The target is toxin YoeB from Epilithonimonas.

Target sequence: MARRRKLNWQFEAQQDRKEIFQYWNKKNKSKEYSKRLNQLFRRKTEALKDFPYNGHTTNLENVRVLVIEKYLIVYEIFEQEVLISRIWDGRRNPEILKLK

Starting antibody Fv: VH: QVQLVQSGAEVKKPGASVKVSCKASGYHIILYAMHWVRQAPGQGLEWMGRIYFGDGDTKYAPRLQDRVTMTRDTSTSTVYMELSSLRSEDTAVYYCARPSKFSALRYWGQGTTVTVSS VL: DVVMTQSPLSLPVTLGQPASISCKSSQSLLDDYGDTNLHWFQQRPGQSPRRLIYKADFRDSGVPDRFSGSGSGTDFTLKISRVEAEDVGVYYCMQSLQWPFTFGQGTRLEIK

Structure prediction before any mutation:
């Protein structure tokens, strides 16, 4: 029986989402979009606890990417956890996607 | 076990540049940032910036933004901090530090003393 | 920048007695996820800093349980329940809520 993994956000991913939400709050002068985006991030990443292999593959066996709106959620799969490692703006050219 | 090993002490003249290295081992380096913190003699700690190993993304302290450059070499698991236009006030111990999985700056290098004197 | 202010800056303590260090931030360190972005570091003489406490009150593994952190918002405290000789050094708080990260000035703990 497969164990359900824990979901954790690594430090850099925590900083990434703060920066993303601060950007939209300032640009829109409202928290409305960042709240919706946060709900979307939470919902899609929570699903990884049951379906960790649903994201796009990379050339690192245990590292995958979810695409959520314009953002790339990089996550790492371990035996007992899924670790959200970074959130990248999709307009950037992240080196990890080039590896696969 | 996480290890951060820094390059040796440097003596520089004002106006020169210094490049300090930090070699990382014992963890999955591509998914973590490396931070740099310095400490002048008898003074507190000053955060200088960080570089994310995977894509080379950087954030610099605004006070140092015009003079600091951080780079990394993924093939040697090494990050570099270069500080240009050195002044006597840049005399300090320079540390590399890595966050833990959940929070800031858990693992620290041994420090690199940089002395700027005429 | 978030300004971090520590008090006292010098803290002489008798062996075996408690010690308490205050850290105040110029703005709340609570983020939208309920985490408090305040951390405590110890620097023993001649050594690199060592993280003791993260997110206000979580003790790192290997840190003795005589160290504890508390506080919220803008006011934070590091307590040492019984000071030992090895606790001599400088203690720093740091915020990671926003860039740039900033440290308090440090509190030098010495044995009387």
């Amino acid at each position: 029986m497969a164990r359900r993994r824990k979901l954790n956000w690594q430090f850099e991913a925590q900083q990434d989402r703060k920066e993303i939400f601060q950007y939209w709050n300032k640009k829109n002068k409202s928290k409305e979009y960042s709240k919706r985006l946060n709900q979307l991030f939470r919902r899609k990443t929570e699903a990884l606890k049951d379906f960790p292999y649903n994201g796009h593959t990379t050339n690192l066996e245990n590292v995958r990417v979810l695409v959520i709106e314009k953002y790339l959620i990089v996550y790492e799969i371990f035996e007992q956890e899924v670790l959200i490692s970074r959130i990248w703006d999709g307009r950037r050219n992240p080196e990890i996607l080039k590896l696969k | 076990q996480v290890q951060l090993v820094q390059s040796g002490a440097e003596v520089k003249k004002p106006g020169a540049s210094v490049k300090v290295s930090c070699k990382a081992s014992g963890y999955h380096i591509i998914l973590y940032a490396m931070h740099w913190v310095r400490q002048a003699p008898g003074q507190g700690l000053e955060w200088m910036g960080r570089i994310y190993f995977g894509d080379g993304d950087t954030k610099y302290a605004p006070r140092l933004q015009d003079r600091v450059t951080m780079t990394r070499d993924t093939s040697t698991s090494t990050v570099y901090m270069e500080l240009s236009s050195l002044r006597s006030e840049d005399t300090a111990v320079y540390y590399c530090a890595r966050p833990s999985k959940f929070s800031a700056l858990r693992y620290w290098g041994q420090g690199t003393t940089v002395t700027v004197s005429s | 920048d978030v300004v971090m202010t520590q008090s006292p800056l010098s803290l002489p303590v008798t062996l075996g007695q408690p010690a308490s260090i205050s850290c105040k931030s110029s703005q709340s360190l609570l983020d939208d996820y309920g985490d408090t972005n305040l951390h405590w570091f110890q620097q023993r003489p001649g050594q690199s800093p060592r993280r003791l406490i993260y997110k206000a009150d979580f003790r790192d593994s290997g840190v003795p349980d005589r160290f504890s952190g508390s506080g919220s918002g803008t006011d934070f405290t590091l307590k040492i329940s019984r000071v030992e000789a090895e606790d001599v050094g400088v203690y720093y708080c740091m915020q990671s809520l926003q860039w740039p990260f900033t440290f308090g000035q440090g509190t030098r703990l010495e044995i009387k």

All structures and binding effects described here are computed, and none has been measured.

What does HC F102I + LC D31Y + LC D35Y do to the starting design, our initial baseline? (HC and LC mark the binder's heavy and light chains, each numbered sequentially; unmarked residues are the target's.) HC F102 rests against N8 and makes a backbone hydrogen bond to Q14, LC D31 forms a salt bridge with K18, and LC D35 grazes Q14.

Prediction: Predicted affinity decreases, so the baseline stays. The tyrosines lie against K18 and Q14, but the salt bridge and the N8 packing disappear. Those losses may outweigh the added contact, though no single replacement can be blamed.

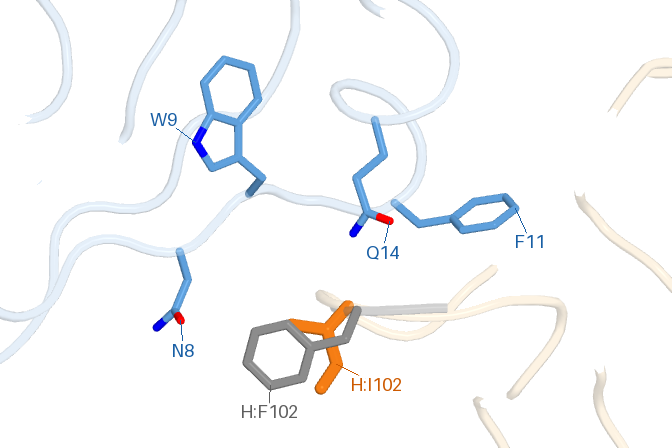
HC F102I beside N8, W9, F11 and Q14, with the old side chain gray, the new one orange and target residues blue. These views use one predicted model apiece and draw its polar contacts as dashes; some don't hold up in repeat predictions, and the text doesn't count them.

What happens with HC D57K, which reverses the charge of an aspartate paired with R86 and R92?

Prediction: Predicted affinity barely changes, and the baseline stands. The lysine loses both salt bridges and sits near the positive R92. A new pairing of HC R50 with E19, in place of E12, may help compensate.

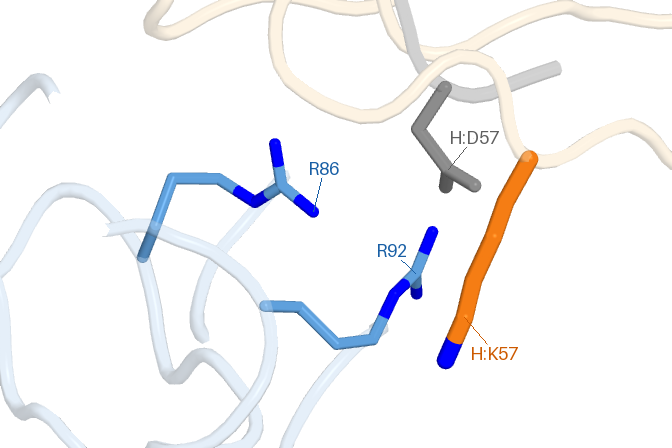
HC D57K with target R86 and R92.

How does HC Y52G + HC F102G + HC S103T fare? HC Y52 lies against E12, R86 and W88, HC F102 meets N8 and Q14, and HC S103 brushes F11.

Prediction: The candidate roughly matches the baseline in predicted affinity and is not kept. Both rings' packing is gone, while HC H28 gains contacts with E61 and V63, and HC I30 with L97, possibly offsetting the loss.

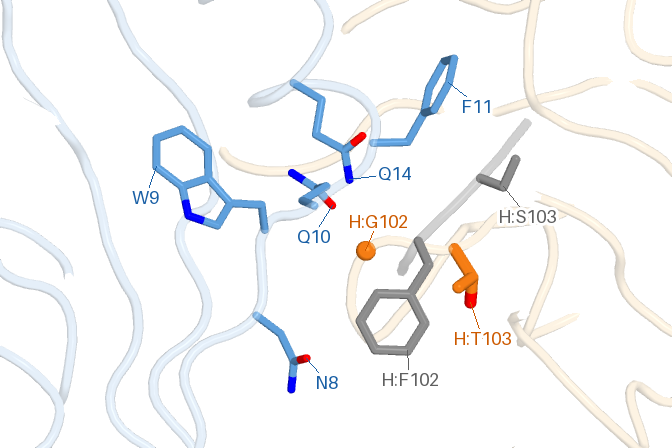
HC F102G + HC S103T near N8, W9, Q10, F11 and Q14.

What about HC D55S? This aspartate forms salt bridges with R86 and R92, and both packs against and hydrogen-bonds to W88.

Prediction: Predicted affinity decreases, and the aspartate stays. Serine only grazes P94, and seems to lack the charge and reach this patch calls for. Of the two neighboring acids, HC D55 appears to matter more than HC D57.

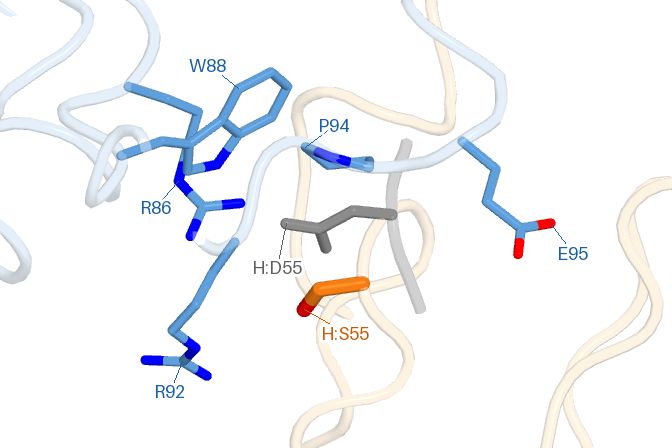
HC D55S among R86, W88, R92, P94 and E95.

Where does HC R50H + HC F102I + LC S96L lead? HC R50 pairs with E12 while sitting near the like-charged R86, HC F102 contacts N8 and Q14, and LC S96 touches F11 and bonds through its backbone to Q15.

Prediction: It leads to a decrease in predicted affinity and is set aside. The leucine preserves the serine's contacts, but the histidine has no stable partner and the isoleucine only skims the surface. Both HC D55 and HC D57 also release R86, so a disrupted charge network is a plausible cause.

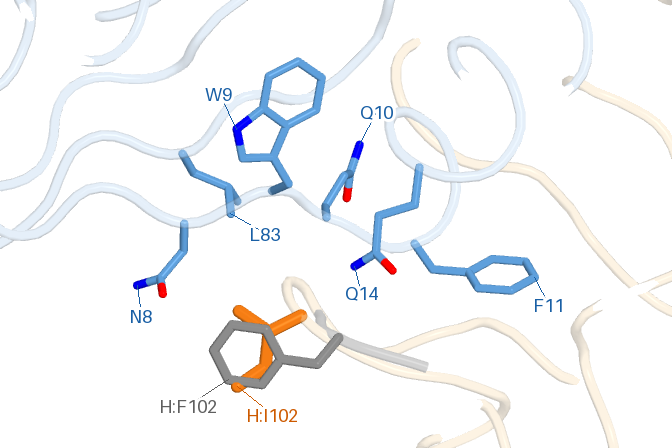
HC F102I near N8, W9, Q10, F11, Q14 and L83.

What follows from HC D55N + HC K101I + HC S103F? HC D55 holds R86, W88 and R92, and HC S103 brushes F11. HC K101 pairs with E81, lies against L83 and shares a backbone-to-backbone hydrogen bond with F11.

Prediction: Predicted affinity decreases sharply, leaving the baseline in place. The binder cannot be placed reliably, so there are no new contacts to interpret. Removing two paired charges while adding a bulky ring may be more than the interface can absorb.

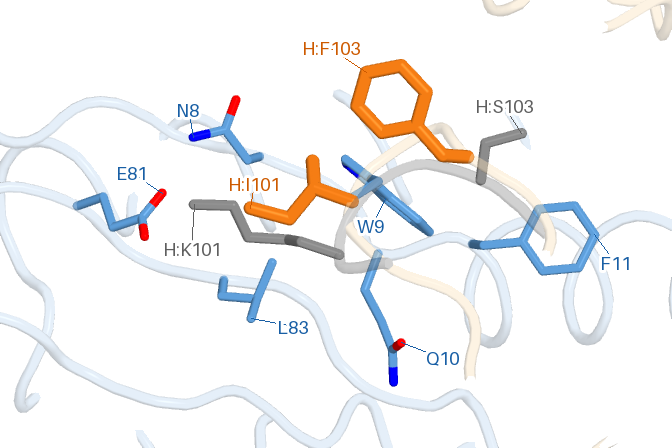
HC K101I + HC S103F with target residues including F11, E81 and L83.

Does HC S103V alone make a difference, at a serine that lightly touches F11?

Prediction: Predicted affinity decreases, so serine remains. Valine finds no lasting contact, and HC H35 and HC R50 lose their bonds to E12. Those bonds also vanish with HC D57K at no clear cost, so the contacts leave this result unexplained.

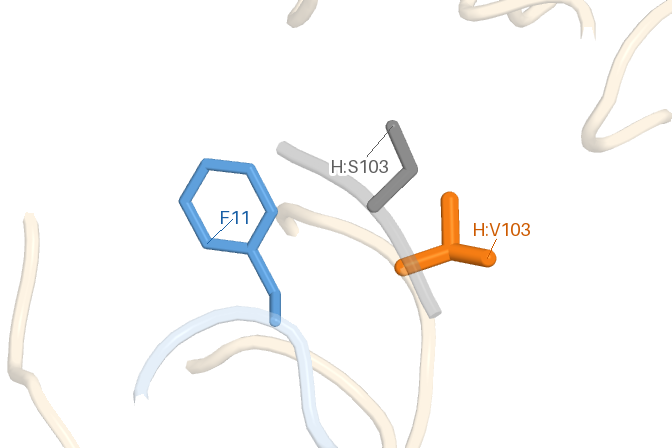
HC S103V beside target F11.

How does HC Y52F + LC Y33F + LC W99R compare? HC Y52 contacts E12, R86 and W88, LC Y33 lies against R17, F21 and N38, and LC W99 rests on Q15.

Prediction: Predicted affinity increases, and all three replacements enter the baseline. LC R99 forms a salt bridge with E19, LC F33 adds contact with K18, and HC F52 keeps E12 and R86. Elsewhere, LC D32 pairs with K31. The new charge pairs could explain the gain, but the replacements' individual shares are unknown.

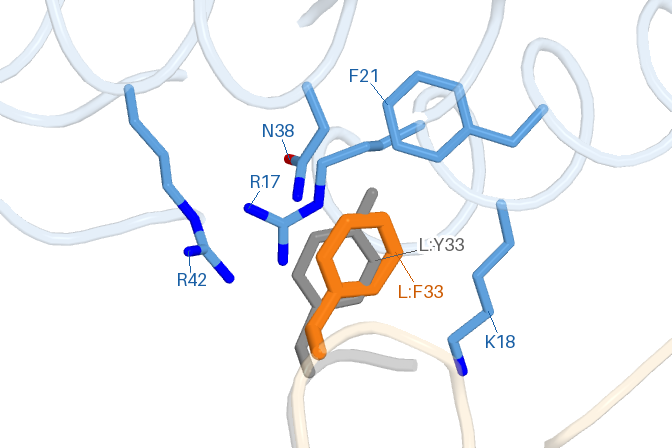
LC Y33F among R17, K18, F21, N38 and R42.

What does HC K101R do to this baseline, where the lysine engages E81, L83 and the backbone of F11?

Prediction: Predicted affinity holds about steady, and lysine is retained. Arginine keeps the salt bridge and backbone bond while giving up the L83 packing, suggesting that either positive side chain can serve.

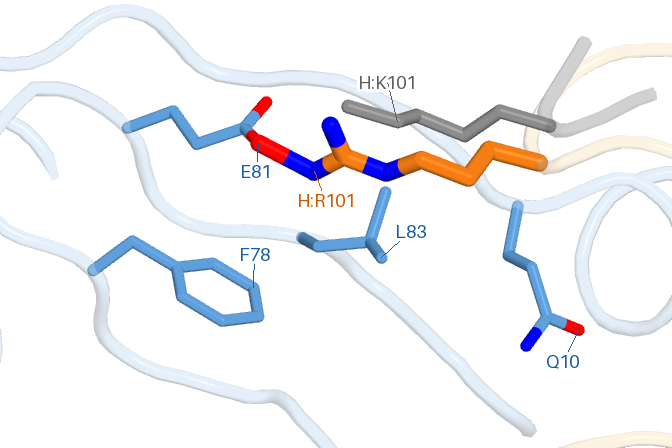
HC K101R near Q10, F78, E81 and L83.

What comes of HC F52Y + LC D32Q + LC F33R? HC F52 touches E12 and R86, LC D32 pairs with K31, and LC F33 sits against R17, K18, F21 and N38.

Prediction: A large decrease in predicted affinity rules the candidate out. The tyrosine keeps the same partners, but the glutamine loses K31 and the arginine merely brushes W9. Removing an acid and adding a base probably suits this positively charged surface poorly.

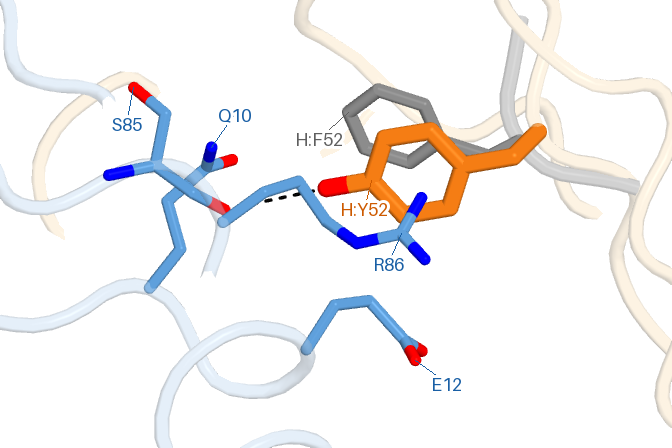
HC F52Y beside Q10, E12, S85 and R86.

And HC Y32V + HC S103T + LC L97I? All three old residues make only glancing contact: HC Y32 with Q10, HC S103 with F11, and LC L97 with K18 and Q22.

Prediction: There is little change in predicted affinity, and none to the baseline. The isoleucine gains a backbone hydrogen bond to Q22, the valine has no regular partner, and the threonine still grazes F11. These side chains seem peripheral in this pose.

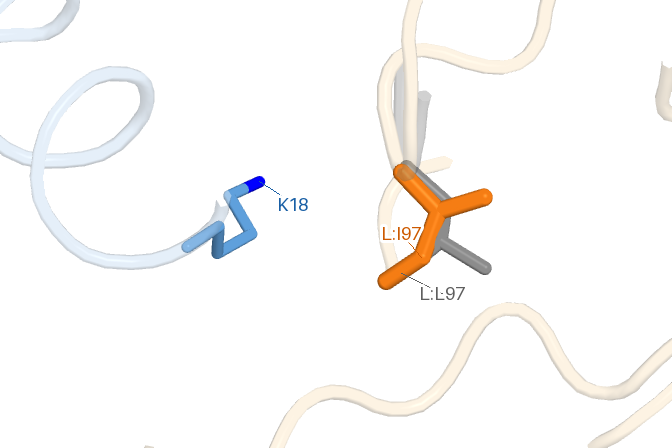
LC L97I with target K18.

What is the effect of HC A33H, which puts a ring in place of a methyl group that just reaches E12?

Prediction: Predicted affinity decreases, and alanine stays. Histidine packs against E12, but the binder shifts, HC F52 leaves E12, and HC P99 and HC K101 lose their contacts with F11. The ring may crowd a spot better suited to a small residue.

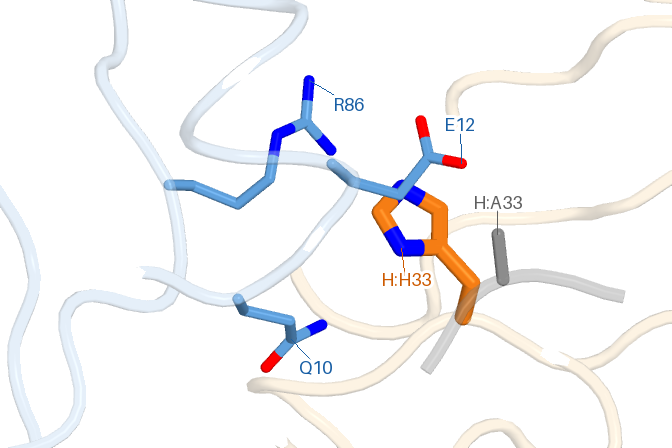
HC A33H near Q10, E12 and R86.

How does the design respond to LC K55S, at a lysine that hydrogen-bonds to Q14?

Prediction: Predicted affinity is essentially unchanged, and the replacement is not adopted. Serine makes no persistent contact, and LC D32 also loses K31. Neither interaction appears essential.

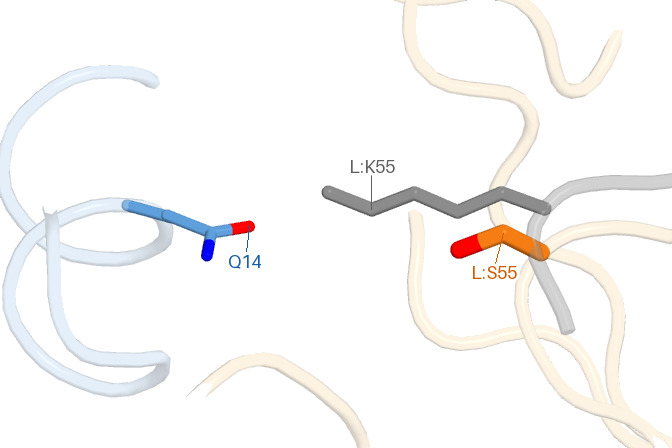
LC K55S beside target Q14.

What would you expect from HC F52Y + LC D32G + LC N37S? HC F52 lies against E12 and R86, LC D32 pairs with K31, and LC N37 hydrogen-bonds to K18.

Prediction: This combination decreases predicted affinity and is dropped. The tyrosine adds W88, but both LC positions disengage, and the pose moves, separating HC P99 and HC K101 from F11. Losing two polar partners for the target's lysines may be responsible.

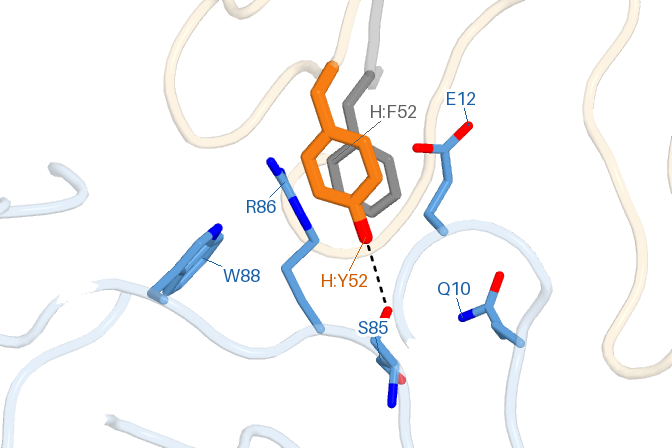
HC F52Y with Q10, E12, S85, R86 and W88.

What if LC N37E puts an acid where asparagine hydrogen-bonds to K18?

Prediction: Predicted affinity stays about level, so asparagine remains. Glutamate does form a salt bridge with K18, but the cost of drawing a charge out of water may cancel the benefit.

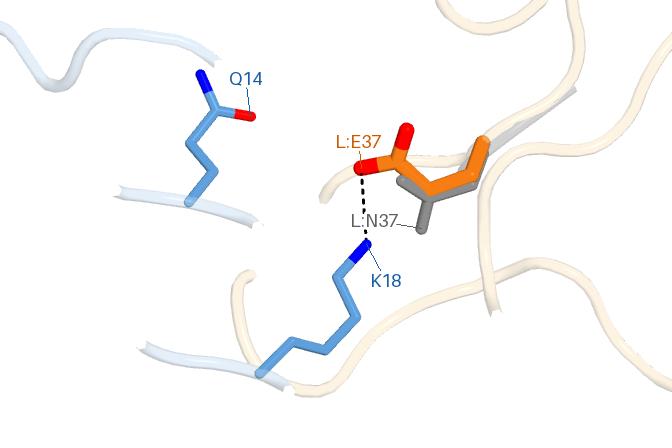
LC N37E near Q14 and K18.

How does LC F33I fare, exchanging the ring that contacts R17, K18, F21 and N38 for a branched side chain?

Prediction: Predicted affinity increases, and the candidate becomes the baseline. Isoleucine only grazes Q14 and R17, but the binder repositions: HC H28 packs against V63 and E76 and bonds to the backbone of E61, while HC P99 and HC K101 release F11. The smaller side chain may permit a better overall fit. Similar contact changes accompany the decrease with HC A33H, however, so they are not a full explanation.

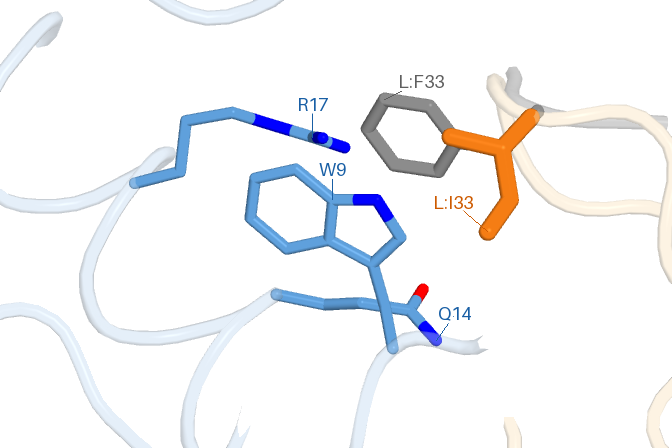
LC F33I near W9, Q14 and R17, with the old binder laid onto the new pose.

The best design overall carries HC Y52F + LC Y33I + LC W99R. Its predicted affinity is far higher than the starting design's, and its interface is modelled with confidence.

Final sequence: VH: QVQLVQSGAEVKKPGASVKVSCKASGYHIILYAMHWVRQAPGQGLEWMGRIFFGDGDTKYAPRLQDRVTMTRDTSTSTVYMELSSLRSEDTAVYYCARPSKFSALRYWGQGTTVTVSS VL: DVVMTQSPLSLPVTLGQPASISCKSSQSLLDDIGDTNLHWFQQRPGQSPRRLIYKADFRDSGVPDRFSGSGSGTDFTLKISRVEAEDVGVYYCMQSLQRPFTFGQGTRLEIK

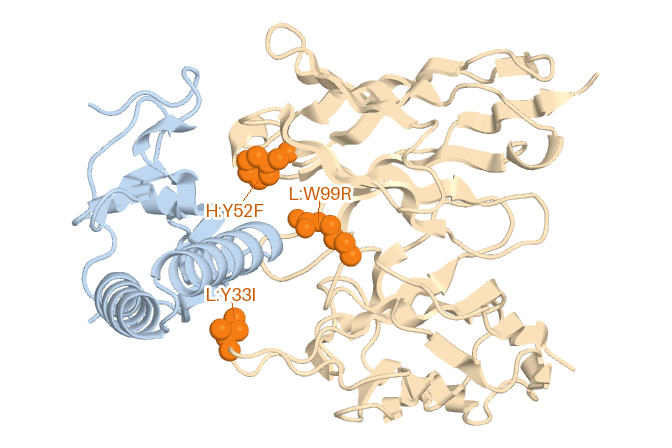
The whole final complex, with the target pale blue, the binder pale orange and side chains that differ from the start as orange spheres.

Against this target, the predictions favor broad HC packing supported by matched charges. HC H28, HC I30, HC L31 and HC Y32 lay rings and aliphatic side chains over L60, V63, L83, I96 and L97. Aromatic HC F52 covers E12, R86 and W88, and LC F101 meets F11. The favored charges are an acid at HC 55 for R86, a base at HC 101 for E81, and arginines at HC 50 and LC 99, both paired with E12 in the final pose. Near R17, the preferred arrangement is an acid at LC 32 beside a modest hydrophobic residue at LC 33.

The predictions argue against serine at HC 55, histidine at HC 33 and valine at HC 103. Less certainly, since the evidence comes from combined replacements, they discourage removing the charges at HC 50 and HC 101 or making LC positions 31 to 33 more positive.